Client: An exposed phenylalanine sits on a strand of my target, a DUF3617 family protein from Hyphomicrobium, and my helical minibinder lies across it.

The target: MKTVMPRLLRPIPLGLMGAAIMAIETTKPAGAEELPLRRPGLWQLTTVAETIGMKTFETCITQSDSIITGVGQQNCTTSKVLRLGDELYVDVECKTDSGKQKTSTVLTGDFATWYRAMSKMTFDPPEGGISNMGVTVDGKYLGSKCMP

The starting binder: MSSESELEEVLDILAELIKYLDERDDRQGKQKYELFSELYDKLKEAAEKRDPAKAIVVLREIRAFIFIMMQFGSSDEENLYERLRRAVSRFLQ

Structure prediction before any mutation:
């Protein structure tokens, strides 16, 4: 009686199948590295900061307007935009005459009808005894016309 | 002493900004004009009364609005906002 059964029943075509599946994922999330563009038109901005309370004003926004100040400026460095769930995280650090200024912002919304920007600006060294300042902006789209 | 000249510099730049905003013929310019005119009047009053605690409070308000205008707003008046930001920072150091 023979007890030896050396069978290789399985050829190994496995690597090619896995590679094809992984290639599908390469078409995803390039957009997670870019700041959102607000829909062009008239927006109502409601701003809240401890030093100013709540203020509401209107502004005309175009595709050339950055949602974050300092992006693309030569004295500033912008982090990768990180998506965590429904939130986008971005930091901008700028050199100034007196030191440096860092702004950390969390963005939420669809940027077409509404958005919220929660920013913390820090100053190193401190300015006027203050090392940081928080600002929240709530945007509401009013329409495509930027009328006076 | 140097504080008085730094405060005068802030007031001068604010006056330039207010003039620029007054020359705009749109609702956005009028809203900003009213805002910065109120801040100018407050700061000028603090300077006239020689009230540095009040001046610092007003300058912190101006800094917050410049931050908003430079970060989320129009770029048209960006040069004036940057000059104002620098002058406010010099006073507040």
């Amino acid at each position: 009686m023979k007890t030896v059964m050396p069978r290789l029943l399985r050829p190994i075509p496995l690597g090619l199948m896995g590679a094809a599946i992984m290639a599908i994922e390469t078409t995803k999330p390039a957009g997670a590295e870019e700041l959102p563009l607000r829909r062009p038109g008239l927006w109502q901005l409601t701003t809240v900061a401890e030093t100013i309370g709540m203020k509401t004003f209107e502004t005309c926004i175009t595709q050339s307007d950055s949602i974050i100040t300092g992006v693309g400026q030569q004295n500033c460095t912008t982090s990768k935009v990180l998506r965590l769930g429904d939130e986008l995280y971005v930091d901008v650090e700028c050199k100034t005459d007196s030191g440096k200024q860092k702004t950390s912002t969390v963005l939420t919304g669809d940027f077409a009808t509404w958005y919220r920007a929660m920013s913390k600006m820090t100053f190193d060294p401190p300015e006027g005894g203050i090392s940081n300042m928080g600002v929240t902006v709530d945007g509401k789209y009013l329409g495509s016309k930027c009328m006076p | 002493m140097s504080s008085e000249s730094e405060l005068e510099e802030v007031l001068d730049i604010l006056a330039e900004l207010i003039k620029y905003l007054d020359e705009r013929d749109d609702r956005q310019g009028k809203q900003k004009y009213e805002l910065f005119s109120e801040l100018y009047d407050k700061l000028k009053e603090a300077a006239e009364k020689r009230d540095p605690a009040k001046a610092i409070v007003v300058l912190r308000e101006i800094r917050a609005f410049i931050f908003i205008m430079m970060q989320f707003g129009s770029s048209d008046e960006e040069n004036l906002y940057e000059r104002l930001r620098r002058a406010v920072s010099r006073f507040l150091q």

Consultant: That is target F57, under the binder's second and third helices. The structures and binding effects here are a model's presumably reasonable guesses, not measurements.

Client: What do the binder substitutions D25N and I68L do?

Consultant: Together they are predicted to impair binding. Loop position 25 makes no lasting contact either way. Binder I68, on helix 3, rests against target T47, F57 and V135, and leucine loses F57. Its different branching may fit less well, though D25N could contribute.

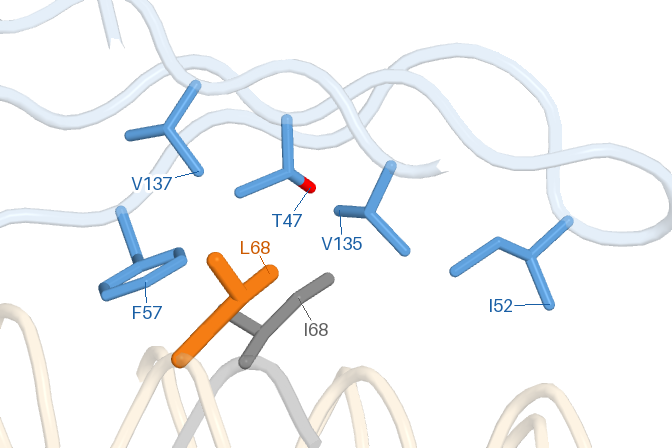
Binder I68L near target T47, F57 and V135, with the old side chain gray, the new one orange and target residues blue. Throughout, dashed lines are the polar contacts of just the one model drawn; the text counts only contacts that most of the models share.

Client: And F67E, next door?

Consultant: Predicted affinity is about the same, so the starting design stays. The ring lies over target T103, S119, M121, M133 and V135. Glutamate keeps M121 and hydrogen-bonds to target Q101, which may offset the lost nonpolar contact.

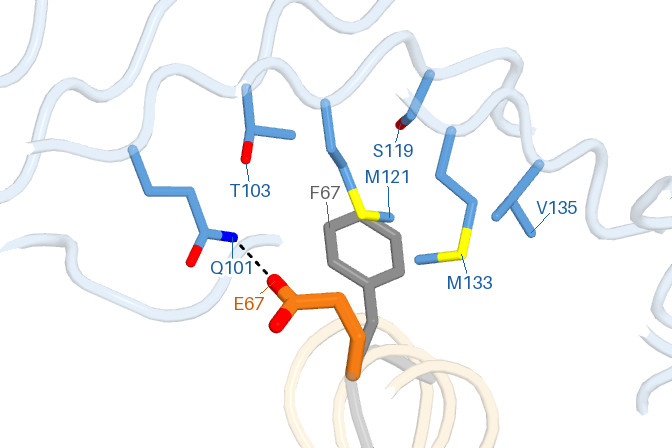
Binder F67E with target Q101, T103, S119, M121, M133 and V135.

Client: How about Q31H with M70Y?

Consultant: That design is less likely to bind, by the model. On helix 2, Q31 touches target F57 and hydrogen-bonds to the backbone of target E58, whereas histidine only leans against E58. Tyrosine stays beside target T69 but loses the backbone hydrogen bond that M70 makes there. Either loss could matter.

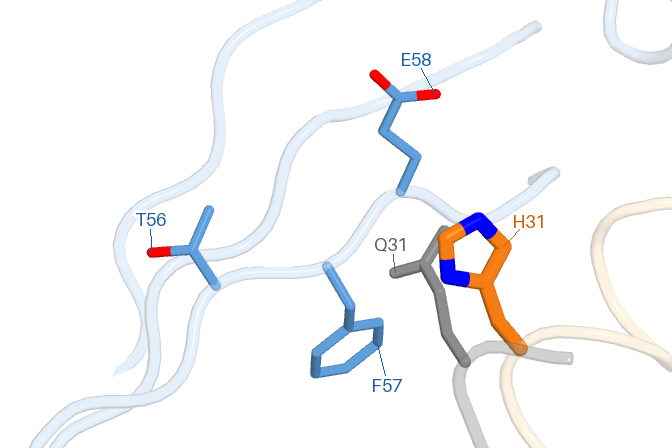
Binder Q31H beside target T56, F57 and E58.

Client: What about a round with F67L and Q71N?

Consultant: The pair is predicted to destabilize the complex. The binder shifts, and leucine leaves the ring's patch for target T69. Asparagine gives up glutamine's hydrogen bonds to target T69 and S119, and only grazes target T59, C60 and D65. Neither substitution can be blamed alone.

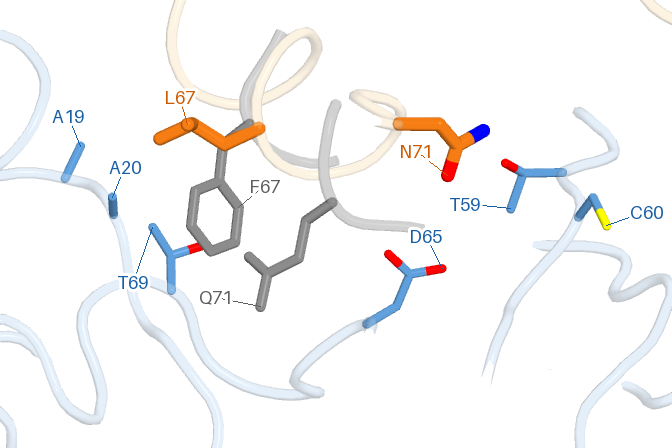
Binder F67L and Q71N, with the old binder laid onto the new pose, near target T59, C60, D65 and T69.

Client: And R60Q, earlier in helix 3?

Consultant: It is predicted to improve binding, and this becomes the best design so far. Both side chains touch target I130, but the hydrogen bond moves from the backbone of target G128 to that of E127. A shorter, neutral amide may sit more comfortably against this loop. Binder Q71 also gains a hydrogen bond to target T69.

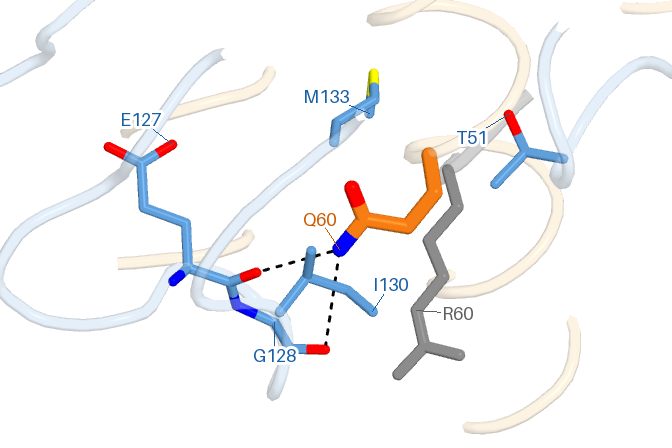
Binder R60Q beside target E127, G128 and I130.

Client: With that carried forward, what does I68Q do?

Consultant: Predicted affinity is far lower. Isoleucine here contacts target T47 and V135. Glutamine hydrogen-bonds to T47 and the backbone of target L45 and touches F57, but loses V135. The new bonds probably cannot repay the cost of stripping water from an amide in a largely nonpolar spot.

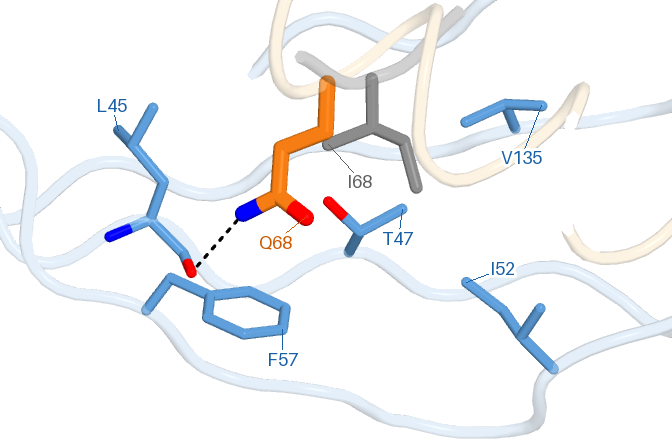
Binder I68Q among target L45, T47, F57 and V135.

Client: What about F67Y?

Consultant: The added hydroxyl is predicted to diminish binding. Tyrosine keeps target T103 and M121 and forms hydrogen bonds with target S119 and T69, but leaves V135, while binder L35 and F65 lose target F57. Glutamate is tolerated here, so polarity alone is no explanation; the longer ring may disturb the fit.

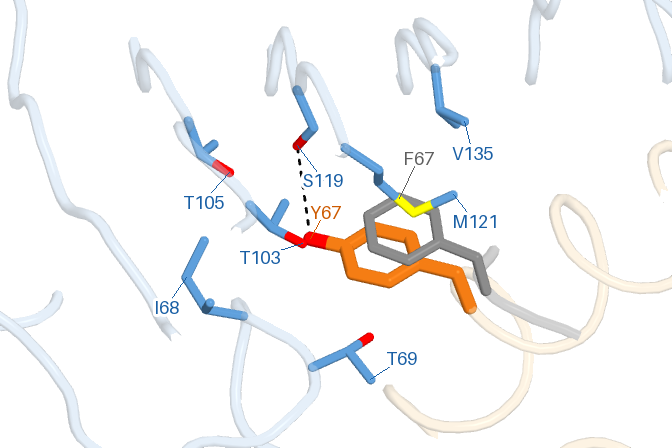
Binder F67Y with target T69, T103, S119, M121 and V135.

Client: And Q28I together with I68M?

Consultant: They are predicted to impair binding. Q28, on helix 2, hydrogen-bonds to the backbones of target C60 and C146, which an isoleucine side chain cannot do; it rests against target T59 and M147. Methionine at binder position 68 keeps target T47 but trades V135 for F57. Both changes are plausible causes.

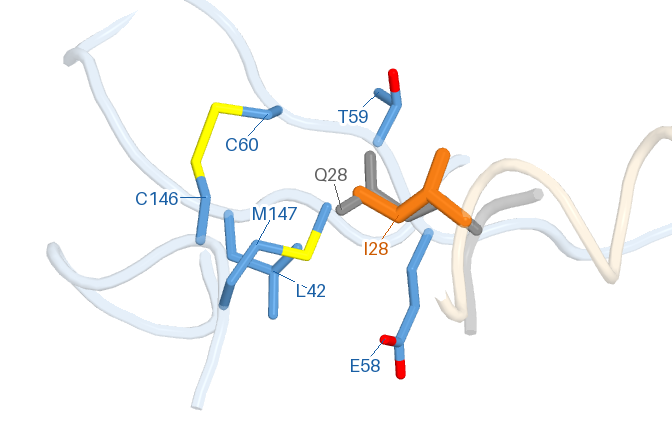
Binder Q28I near target T59, C60, C146 and M147.

Client: How does a round with A64K and F72I go?

Consultant: The model finds it about as likely to bind, so neither is kept. Lysine replaces alanine's contact with target M133 by hydrogen bonds to target E50 and T51 and contact with I52. Isoleucine keeps the backbone bond to target R38 and contact with V137, but exchanges target I67 and A117 for L45. Gains and losses may cancel.

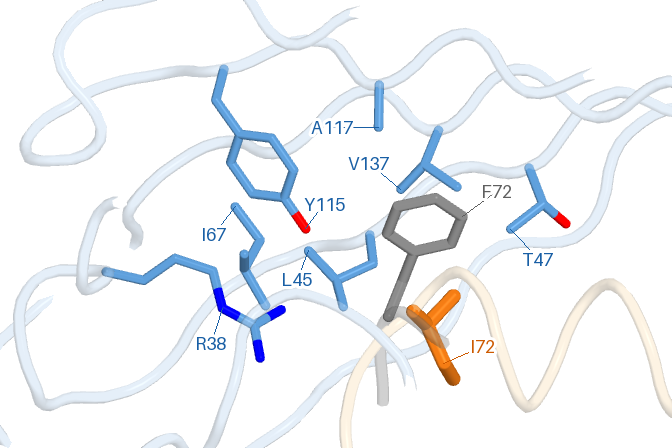
Binder F72I among target R38, L45, I67, A117 and V137.

Client: What about M70L?

Consultant: Predicted affinity is essentially unchanged, and methionine stays. Leucine loses the backbone hydrogen bond and only brushes target T69, while binder S75 gains a bond to target D65. The T69 bond seems dispensable here.

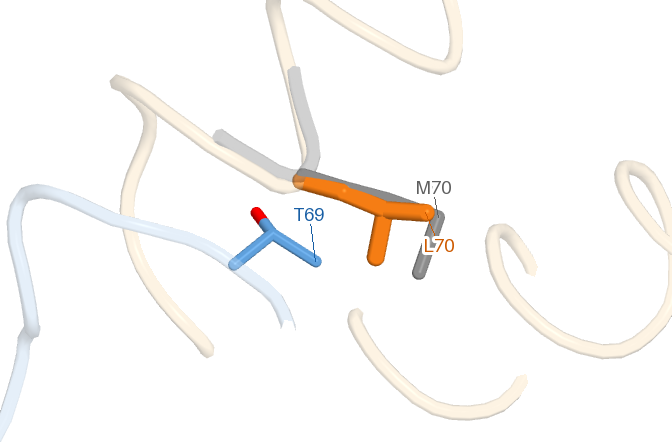
Binder M70L beside target T69.

Client: And Q71E?

Consultant: It is predicted to destabilize the complex. Glutamine hydrogen-bonds to both the backbone and side chain of target T69. Glutamate loses those bonds, forms a salt bridge with target R38 and lies against target I67 and I68. A charge beside those nonpolar residues may cost more than the bridge returns.

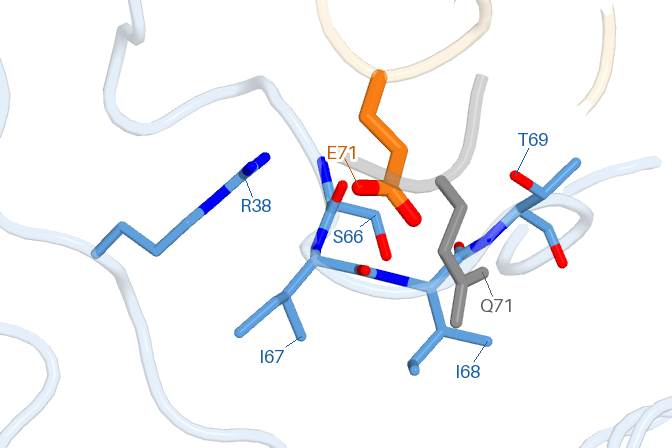
Binder Q71E, with the old binder laid onto the new pose, near target R38, I67, I68 and T69.

Client: What happens with D22E and Q93S?

Consultant: They are predicted to boost binding, and both carry forward in the best design so far. Position 22, on helix 1, stays clear of the target. At the binder's tail, glutamine rests on target S98, while serine only skims S98 and E127, and binder S89 gains a hydrogen bond to S98. A smaller end residue may let helix 4 settle, but the contacts explain little and the credit cannot be divided.

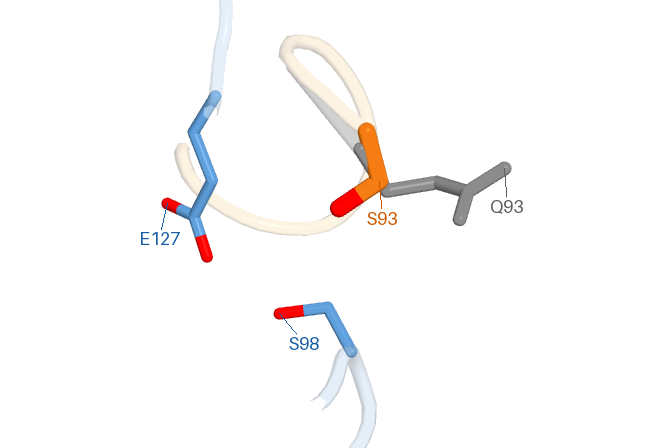
Binder Q93S near target S98 and E127.

Client: How about F67Q with F72L?

Consultant: Predicted affinity is lower. Glutamine keeps target M121 and V135 but loses T103 and S119. Leucine moves from target I67, A117 and V137 to L45 and F57, and the backbone bond to target R38 goes. Each position has tolerated losing its ring before, so these particular replacements, or their combination, may be the trouble.

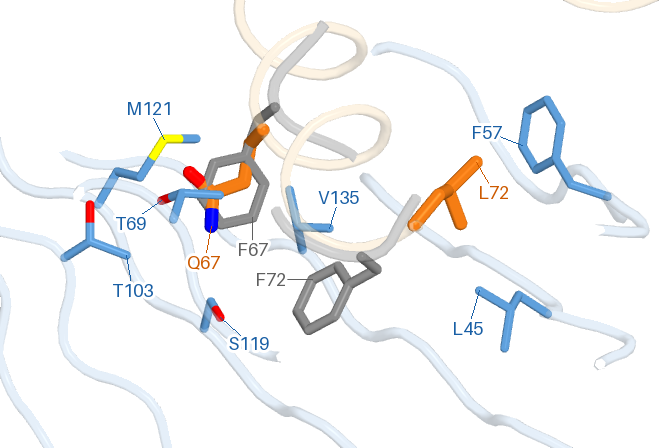
Binder F67Q and F72L with target L45, F57, T103, S119, M121 and V135.

Client: And Q71N on its own?

Consultant: This version is more likely to bind, by the model, and becomes the best design so far. Glutamine's hydrogen bonds to target T69 give way to a backbone-to-backbone bond with target I68. Binder F72 now also touches that isoleucine, and binder S75 bonds to target D65. The shorter side chain may let the backbones approach. The earlier setback with Q71N therefore probably reflects F67L or the different background.

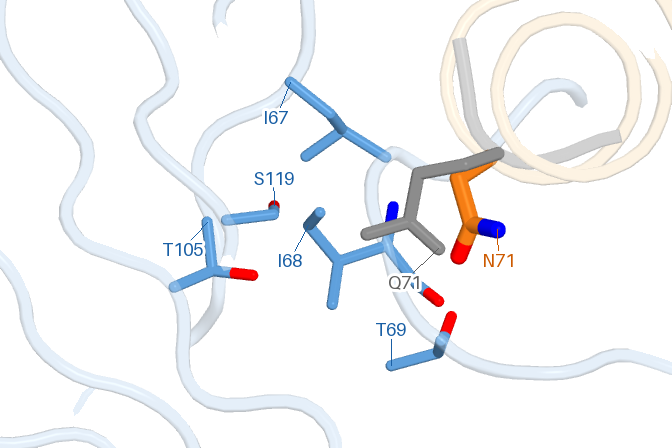
Binder Q71N beside target I67, I68 and T69.

Client: What do K30R and Y33L do?

Consultant: They are predicted to leave binding much as it is, and neither is kept. Both helix 2 positions start without lasting target contact. Leucine adds none, and arginine only just reaches target P148, so there is little to gain or lose.

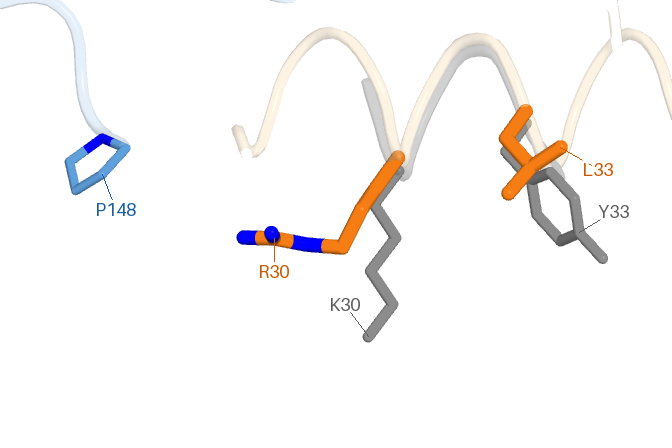
Binder K30R and Y33L near target P148.

Client: And L59A with R63K?

Consultant: That pair is predicted to diminish binding. On helix 3, R63 forms a salt bridge with target E127 and lies against target F123 and M133. Lysine keeps the bridge and F123 but loses M133, and binder N71 loses its backbone bond. Position 59 stays off the target, though alanine could loosen the binder's own fold, so the cause is uncertain.

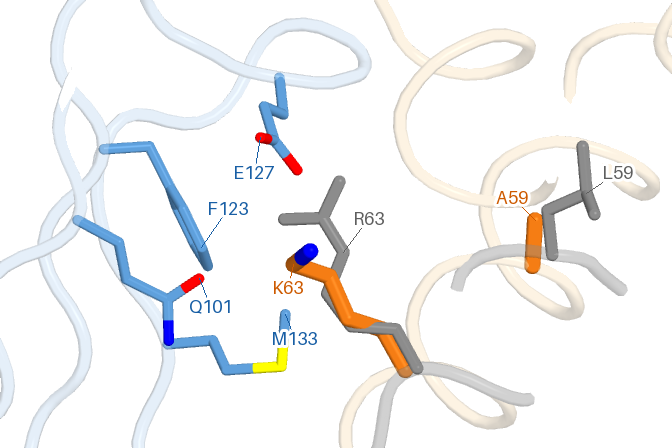
Binder R63K and L59A with target F123, E127 and M133.

Client: Which design comes out best overall?

Consultant: The one carrying D22E, R60Q, Q71N and Q93S. Its predicted affinity is far higher than that of the starting design, and the modelled interface is confident.

Its sequence: MSSESELEEVLDILAELIKYLEERDDRQGKQKYELFSELYDKLKEAAEKRDPAKAIVVLQEIRAFIFIMMNFGSSDEENLYERLRRAVSRFLS

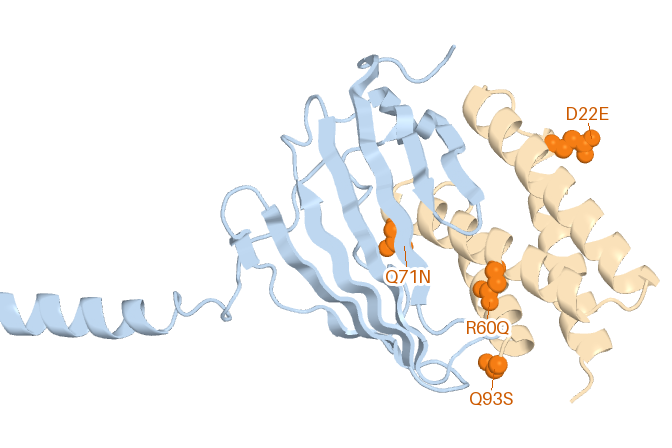
The final complex, with the target pale blue, the binder pale orange and side chains that differ from the start as orange spheres.

Client: So what does this target want from a binder?

Consultant: The predictions favor a nonpolar face on helix 3 laid across the target's strands. Binder I68 fits against target T47 and V135, and every design replacing it fares worse. Binder L35, F65 and M69 cover target F57. Binder F67 lies over target M121 and V135, and binder F72 over target A117 and V137, although glutamate at 67 and isoleucine at 72, paired with A64K, are tolerated.

Around that face, the predictions favor neutral amides that meet the target's backbone: binder Q60 at target E127 and G128, binder N71 at target I68, and binder Q31 at target E58. Binder R27, R63 and R90 supply salt bridges to target E58, E127 and D97, though none is tested alone.

On the binder, the model argues against glutamine at 68 above all, and against tyrosine at 67 and glutamate at 71. Each makes new polar contacts yet lowers predicted affinity, so a hydrogen bond or salt bridge seems worth adding only when the surrounding fit survives.